Interviewer: A tryptophan in a loop near the end of the chain marks this otherwise largely helical site on UPF0303 protein SAV_5210.

The target is: MTEAAKPPTIPELEAQERRLTLPHFTYDDAWAFGNLLVELARRRCAPVAVDIRRGGQQLFHAALPGSTPDNDAWIDRKRRVVERYGSSSYLVGCRFRAKGTTFEESSRLDPDKYAAHGGAFPITVEGAGVVGTVVVSGLPQVEDHALVVEALEQFMTRPWSSS

The starting nanobody is: EVQLVESGGGVVQPGRSLRLSCAASGFTFKVFFMHWVRQAPGKGLEWIGWILSNGVTDYNPSLKSLVTISRDDSTNTLYLQMNSLRAEDTAIYYCARTLDRGVRGEFDYWGKGTLVTVSS

Co-folded model of the target and the binder:
């Protein structure tokens, strides 16, 4: 159906990133969030790899059936875009295309190390800014992005949002 | 039709333990994430915790030391174990299911609840 295929606009992506922030992001949060993301992906039989980092430390990584080592390389390339720009890898790609160019043509960054493709998203803590990344690789880029957003949306049903 | 039926509530003394059950039917229980929430008299809903389809749990930090959520996928039953009960734990306790294709903060099905009264 058309709802599942509709890509978000730049204003919608910007609103997502302002809204999807957390009050904290601990080791226990990364464990809970990583398991949530994996279980959402498993329910869809998605052939993805998943990675969560805080600062320079990998806190969670999983490879589901149908993923490959190439997905791990895509994770690194998408993550570096988030680390460089502070925005989701999808939003960064969309911003270049909205200017009539592409990330690959105009960023001046090594394409072996950076890919502005959907699936990487900043983990933002209120009062601290971007503290980490969550990345999915293995679906078409709009779907990789949507899966991360859905997981963040469900993760935010936890107690810090219910007081 | 989706149904969630809580049971096991009643009157208990402070310091005691109680286990609540939630019988699920009408959906593929084992693939859904399940929650416990409660509502104390005159208060809003308070999230207790969840259990994912793989059995991983997470809890409201204020309740984490007092509660344990488990599930039995062979009987389609969700459990809430509560220990060291206090008067402030008096509430109606509900089990709930996350919305299919969910968005934040929404449950699509929950039961009628079971009343727990902690009386000194």
């Amino acid at each position: 159906m058309t709802e599942a295929a509709k890509p978000p606009t730049i204003p919608e992506l910007e609103a997502q990133e302002r809204r999807l922030t957390l009050p904290h992001f601990t080791y226990d949060d990364a464990w809970a969030f990583g398991n949530l993301l994996v279980e959402l992906a498993r329910r869809r039989c998605a052939p993805v790899a998943v990675d969560i980092r805080r600062g320079g430390q990998q806190l969670f990584h999983a490879a589901l059936p149908g993923s490959t080592p190439d997905n791990d390389a895509w994770i690194d390339r998408k993550r570096r875009v988030v680390e460089r720009y502070g925005s989701s890898s999808y939003l960064v790609g969309c911003r270049f295309r909205a200017k009539g160019t592409t990330f690959e043509e105009s960023s001046r960054l090594d394409p072996d190390k950076y890919a502005a493709h959907g699936g990487a998203f900043p983990i933002t803590v209120e009062g601290a800014g971007v503290v980490g990344t969550v990345v999915v690789s293995g679906l078409p880029q709009v779907e990789d992005h949507a899966l991360v957003v859905e997981a963040l949306e469900q993760f935010m049903t936890r107690p810090w949002s219910s007081s | 039709e989706v149904q969630l039926v809580e049971s096991g509530g009643g009157v208990v003394q402070p310091g005691r333990s109680l286990r609540l059950s939630c019988a699920a039917s009408g959906f593929t229980f084992k693939v859904f994430f399940m929650h416990w929430v409660r509502q104390a008299p005159g208060k809003g809903l308070e999230w207790i915790g969840w259990i994912l389809s793989n059995g991983v749990t997470d809890y409201n930090p204020s309740l984490k030391s007092l509660v344990t959520i488990s599930r039995d996928d062979s009987t389609n039953t969700l459990y809430l174990q509560m220990n060291s009960l206090r008067a402030e734990d008096t509430a109606i306790y509900y089990c709930a299911r996350t919305l299919d294709r969910g968005v934040r903060g929404e449950f699509d099905y929950w039961g009628k609840g079971t009343l727990v009264t902690v009386s000194s």

Designer: Every structure and binding outcome here is computed, and none is measured.

Interviewer: What should the binder swaps L52F and G102K do to target engagement?

Designer: Binder L52 rests against target N35 and L36, while G102 grazes target Q154. Predicted engagement weakens. No reliable pose emerges, so the contacts cannot say which swap is responsible.

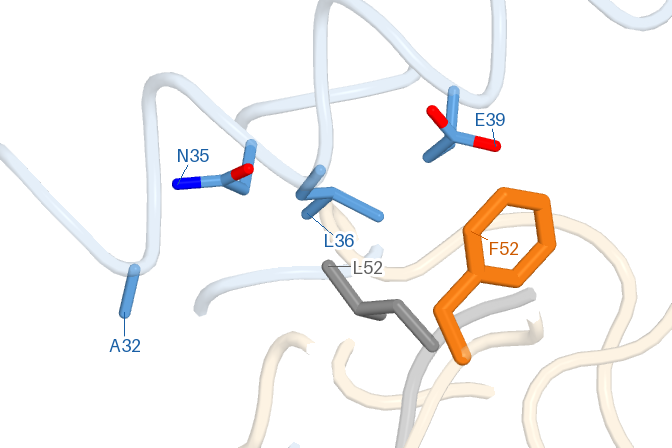
L52F laid onto the earlier pose, with the old side chain gray, the new orange, and target A32, N35, L36 and E39 blue. The close-ups each come from a single predicted structure, whose polar contacts are dashed; the discussion ignores those that don't recur across predictions.

Interviewer: Does D58Y give better affinity than the starting design has?

Designer: D58 touches target A32 and forms a salt bridge with R158. Yes, predicted affinity is far better, making this the best design so far. Y58 hydrogen-bonds to target D29 and lies against A32 and F155. A ring that covers nonpolar surface and offers a hydroxyl probably outweighs the lost charge pair.

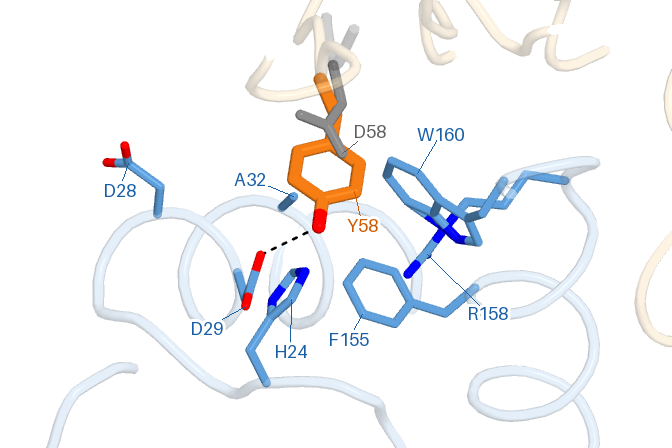
D58Y with target residues including D29, A32, F155 and R158.

Interviewer: A colleague thinks adding F33D and W50L would weaken binding. Is that so?

Designer: F33 contacts target L36, E39 and L40, and W50 contacts A32 and F155. Yes, predicted binding is far weaker, with no dependable pose. Losing both rings and placing an acid near target E39 could each contribute.

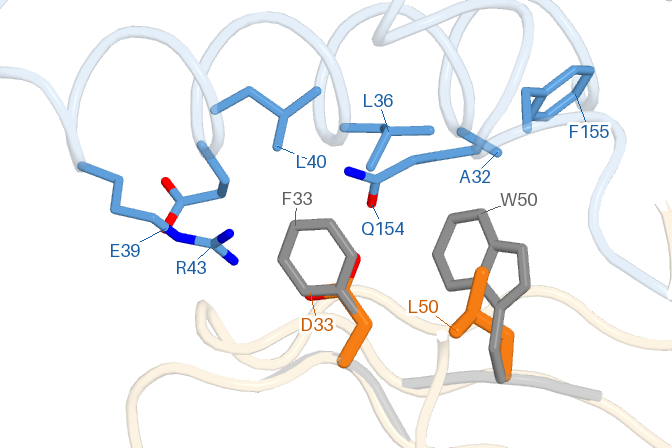
F33D and W50L laid onto the earlier pose, near target A32, L36, E39, L40 and F155.

Interviewer: Could N54V with V103L tighten the hold?

Designer: N54 hydrogen-bonds to target N35 and E39, and V103 only brushes E153. Yes, the modelled hold is tighter, and both swaps stay. In a shifted pose, V54 touches target E39, while L103 meets L36 and Q154, with a backbone hydrogen bond to the latter. Binder R104 gains a salt bridge to target E150. Leucine's reach may help, though the swaps are not separated here.

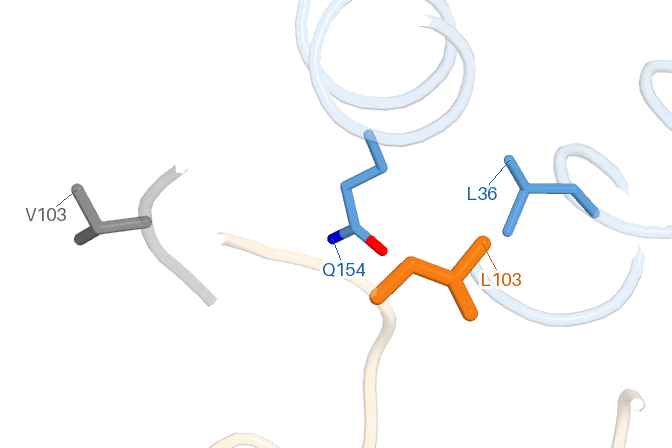
V103L near target L36 and Q154, with the old binder laid onto the new pose.

Interviewer: What do you expect from L52M with R101Y?

Designer: L52 sits on target N35 and L36. R101 makes a backbone hydrogen bond to target R43, despite their like charges. Engagement is probably far weaker. M52 adds contact with target E39, and Y101 lies against E39, L40 and R43, hydrogen-bonding to the last. But binder W50 loses target F155 and V54 loses E39, so the new contacts may cost more useful ones.

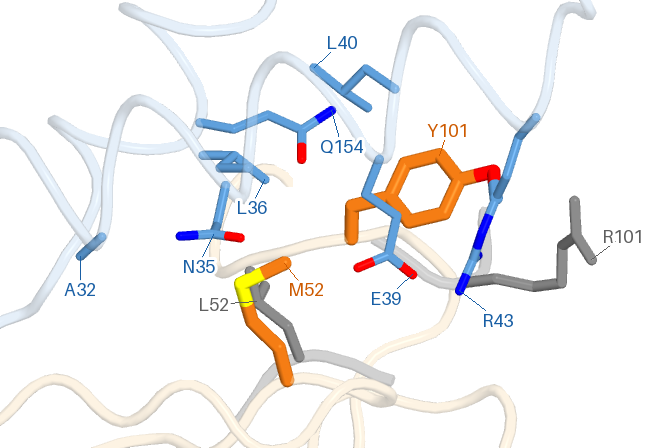
L52M and R101Y with target residues including N35, L36, E39, L40 and R43.

Interviewer: Do F32P and G105S improve affinity over the best design so far?

Designer: F32 has no steady partner, and G105 skims target T157, P159 and W160. No, computed affinity is far poorer. P32 grazes target R43 and S105 grazes T157 and R158, while binder V54, R101 and L103 each lose an interaction. Adding proline or removing glycine restricts the backbone, which may distort these loops.

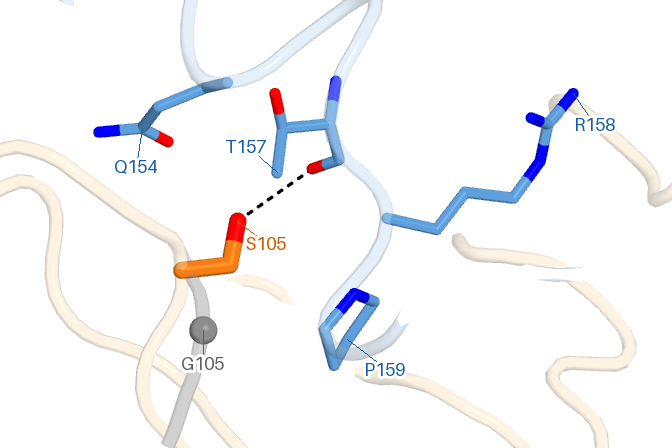
G105S with target Q154, T157, R158 and P159.

Interviewer: My colleague suspects that K30S binds more poorly. Do you agree?

Designer: K30 makes no lasting target contact. No, predicted binding is comparable, and the swap is not kept. S30 finds no partner either, which probably explains the indifference.

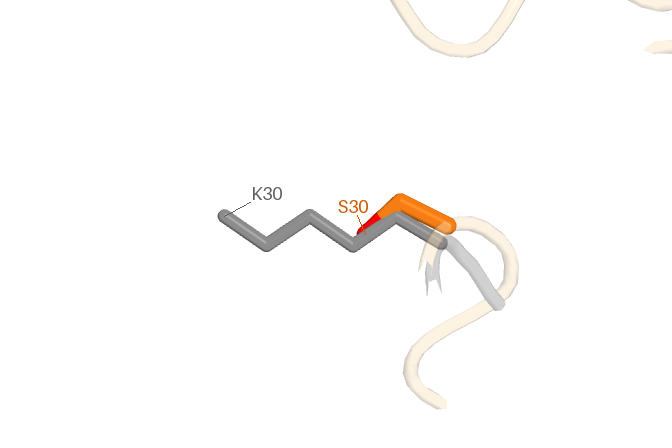
K30S, with no target residue close enough to draw.

Interviewer: Could V31N and L103K give a tighter hold?

Designer: V31 makes a backbone hydrogen bond to target R43, and L103 engages L36 and Q154. No, the modelled hold stays similar, so neither is kept. The pose shifts, with N31 brushing target E39 and R43, and K103 lying against E153 near the like-charged R19. Lysine's long chain may partly substitute for leucine.

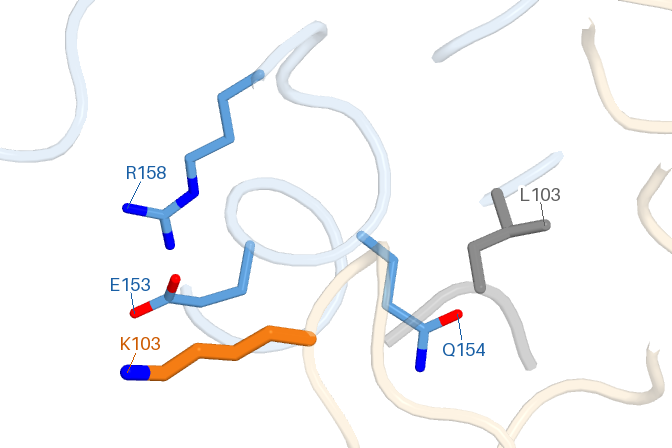
L103K near target E153, Q154 and R158, with the old binder laid onto the new pose.

Interviewer: How would F32Y affect engagement?

Designer: F32 has no stable target contact. Engagement is predicted to weaken. Y32 has none either, but binder L103 loses its packing against target Q154. The effect may be indirect, and the contacts leave its cause unclear.

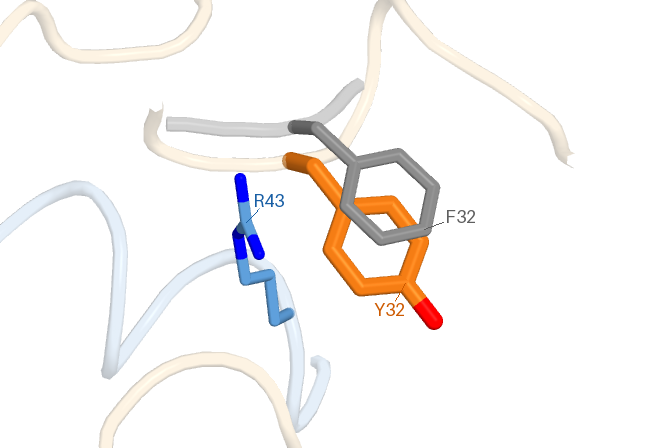
F32Y with target R43.

Interviewer: Does K30S together with L99R improve affinity?

Designer: Neither old residue steadily touches the target. Yes, predicted affinity is better, and this becomes the best design so far. Neither new residue makes steady contact, so the contacts do not explain the gain. Since K30S alone changes little, L99R or the combination is the likely cause.

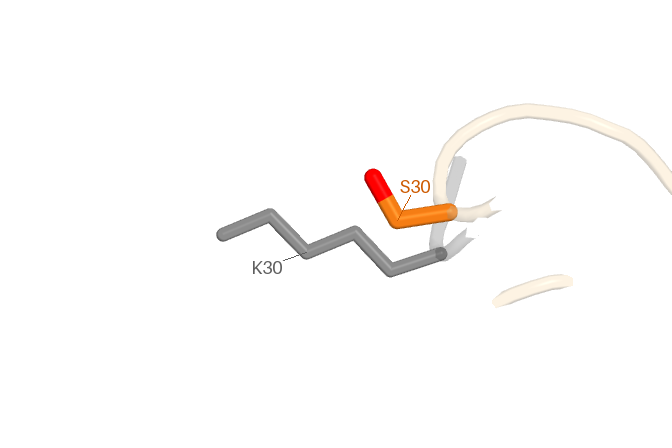
K30S, with no target residue within drawing range.

Interviewer: My colleague expects poorer binding from L52V. What is your view?

Designer: L52 nestles against target N35 and L36. Yes, predicted binding is far poorer, and no trustworthy pose remains. Valine is shorter and branches nearer the backbone, so it probably cannot match leucine's fit against this helix.

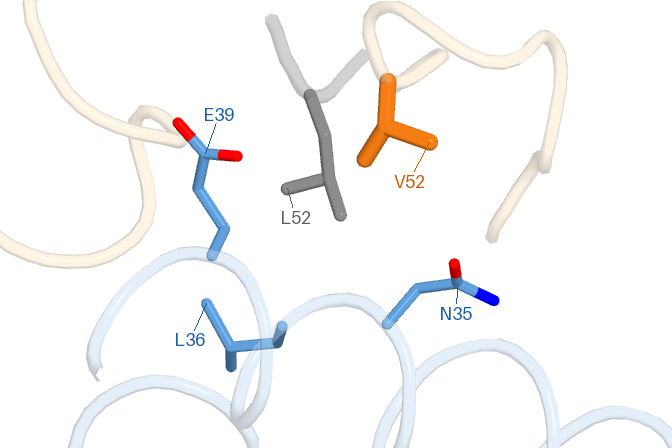
L52V with target N35, L36 and E39.

Interviewer: Might L52S with R104I strengthen the hold?

Designer: L52 covers target N35 and L36. R104 forms salt bridges with target E150 and E153 and touches Q154. No, the modelled hold is far looser. The pose shifts, S52 loses steady contact, and I104 meets target Q154, T157 and P159. Lost packing and lost charge pairing could both matter.

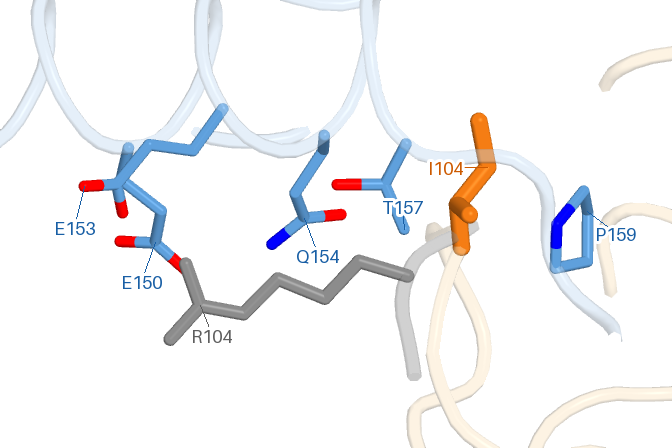
R104I with target E150, E153, Q154, T157 and P159.

Interviewer: What is your prediction for F32P with Y58F?

Designer: F32 lacks a steady partner, while Y58 hydrogen-bonds to target D29 and touches A32 and F155. Engagement is probably far weaker. In a shifted pose, P32 brushes target R43, and F58 contacts A32, F155 and T157 but loses D29. The missing hydroxyl may matter, but F32P also appears in an earlier poor variant, so Y58F cannot be singled out.

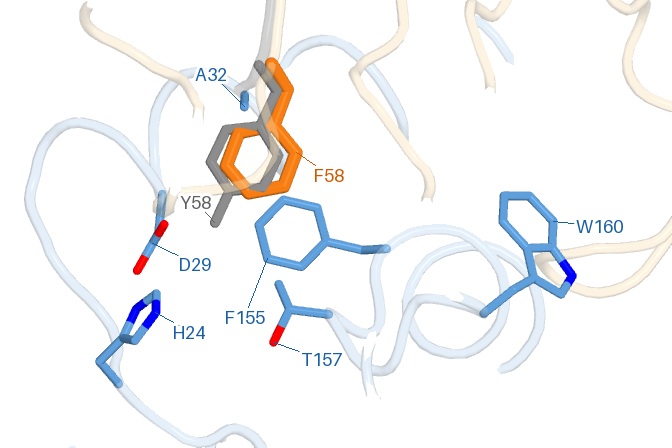
Y58F with target residues including D29, A32, F155 and T157.

Interviewer: Does G102I raise affinity above the best design so far?

Designer: G102 lightly touches target R43 and Q154. No, computed affinity is poorer. I102 reaches target L36 and Q154, but binder F33 loses L36, suggesting that the added bulk displaces an existing contact.

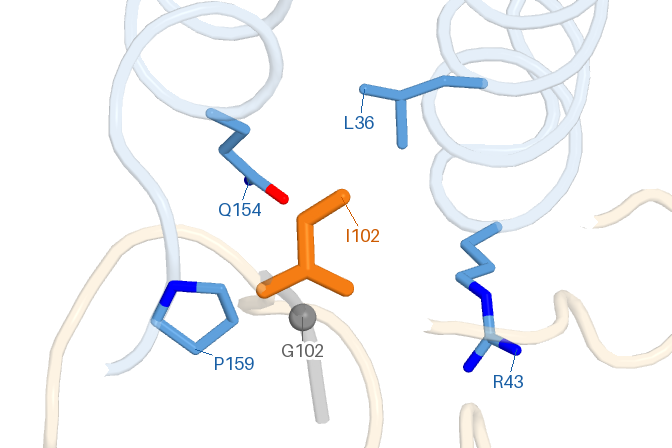
G102I with target L36, R43, Q154 and P159.

Interviewer: Would L103S bind more poorly, as my colleague believes?

Designer: L103 lies against target L36 and Q154, with a backbone hydrogen bond to Q154. Yes, predicted binding is far poorer. S103 has no steady contact, and the pose shifts. Since the lysine variant holds up, this position probably needs length that serine lacks.

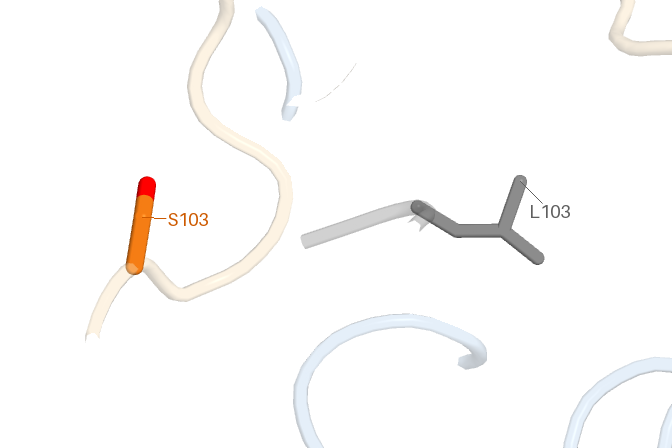
L103S, with the old binder laid onto the new pose and no target residue close enough to draw.

Interviewer: Which design is best overall?

Designer: The one carrying K30S, N54V, D58Y, L99R and V103L, which has a confident modelled interface and is predicted to bind far better than the start.

Its sequence is: EVQLVESGGGVVQPGRSLRLSCAASGFTFSVFFMHWVRQAPGKGLEWIGWILSVGVTYYNPSLKSLVTISRDDSTNTLYLQMNSLRAEDTAIYYCARTRDRGLRGEFDYWGKGTLVTVSS

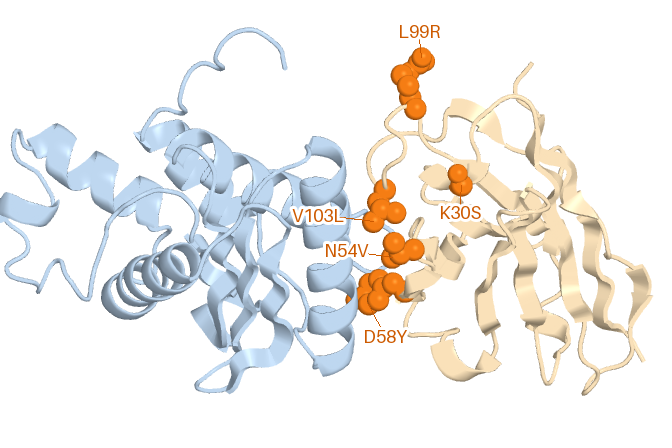
The whole final complex, with the target pale blue, the binder pale orange and side chains that differ from the start as orange spheres.

Interviewer: What does this target want from a binder?

Designer: The predictions favor nonpolar packing along its helices, bordered by polar partners. Single swaps give the clearest support to binder tyrosine 58 against target D29, A32 and F155, leucine 52 against N35 and L36, and a long side chain at 103, where leucine reaches L36 and Q154.

Less directly, they favor the binder's aromatic F33 and W50, and its positive R104 beside target E150 and E153. Binder W47 against target W160, S53 bonded to E39 and K64 paired with D28 appear in the modelled interface but are never varied.

In the binder, they favor keeping F32 and R99 despite their lack of steady contact, and avoiding short side chains at 52 and 103 or bulk at 102.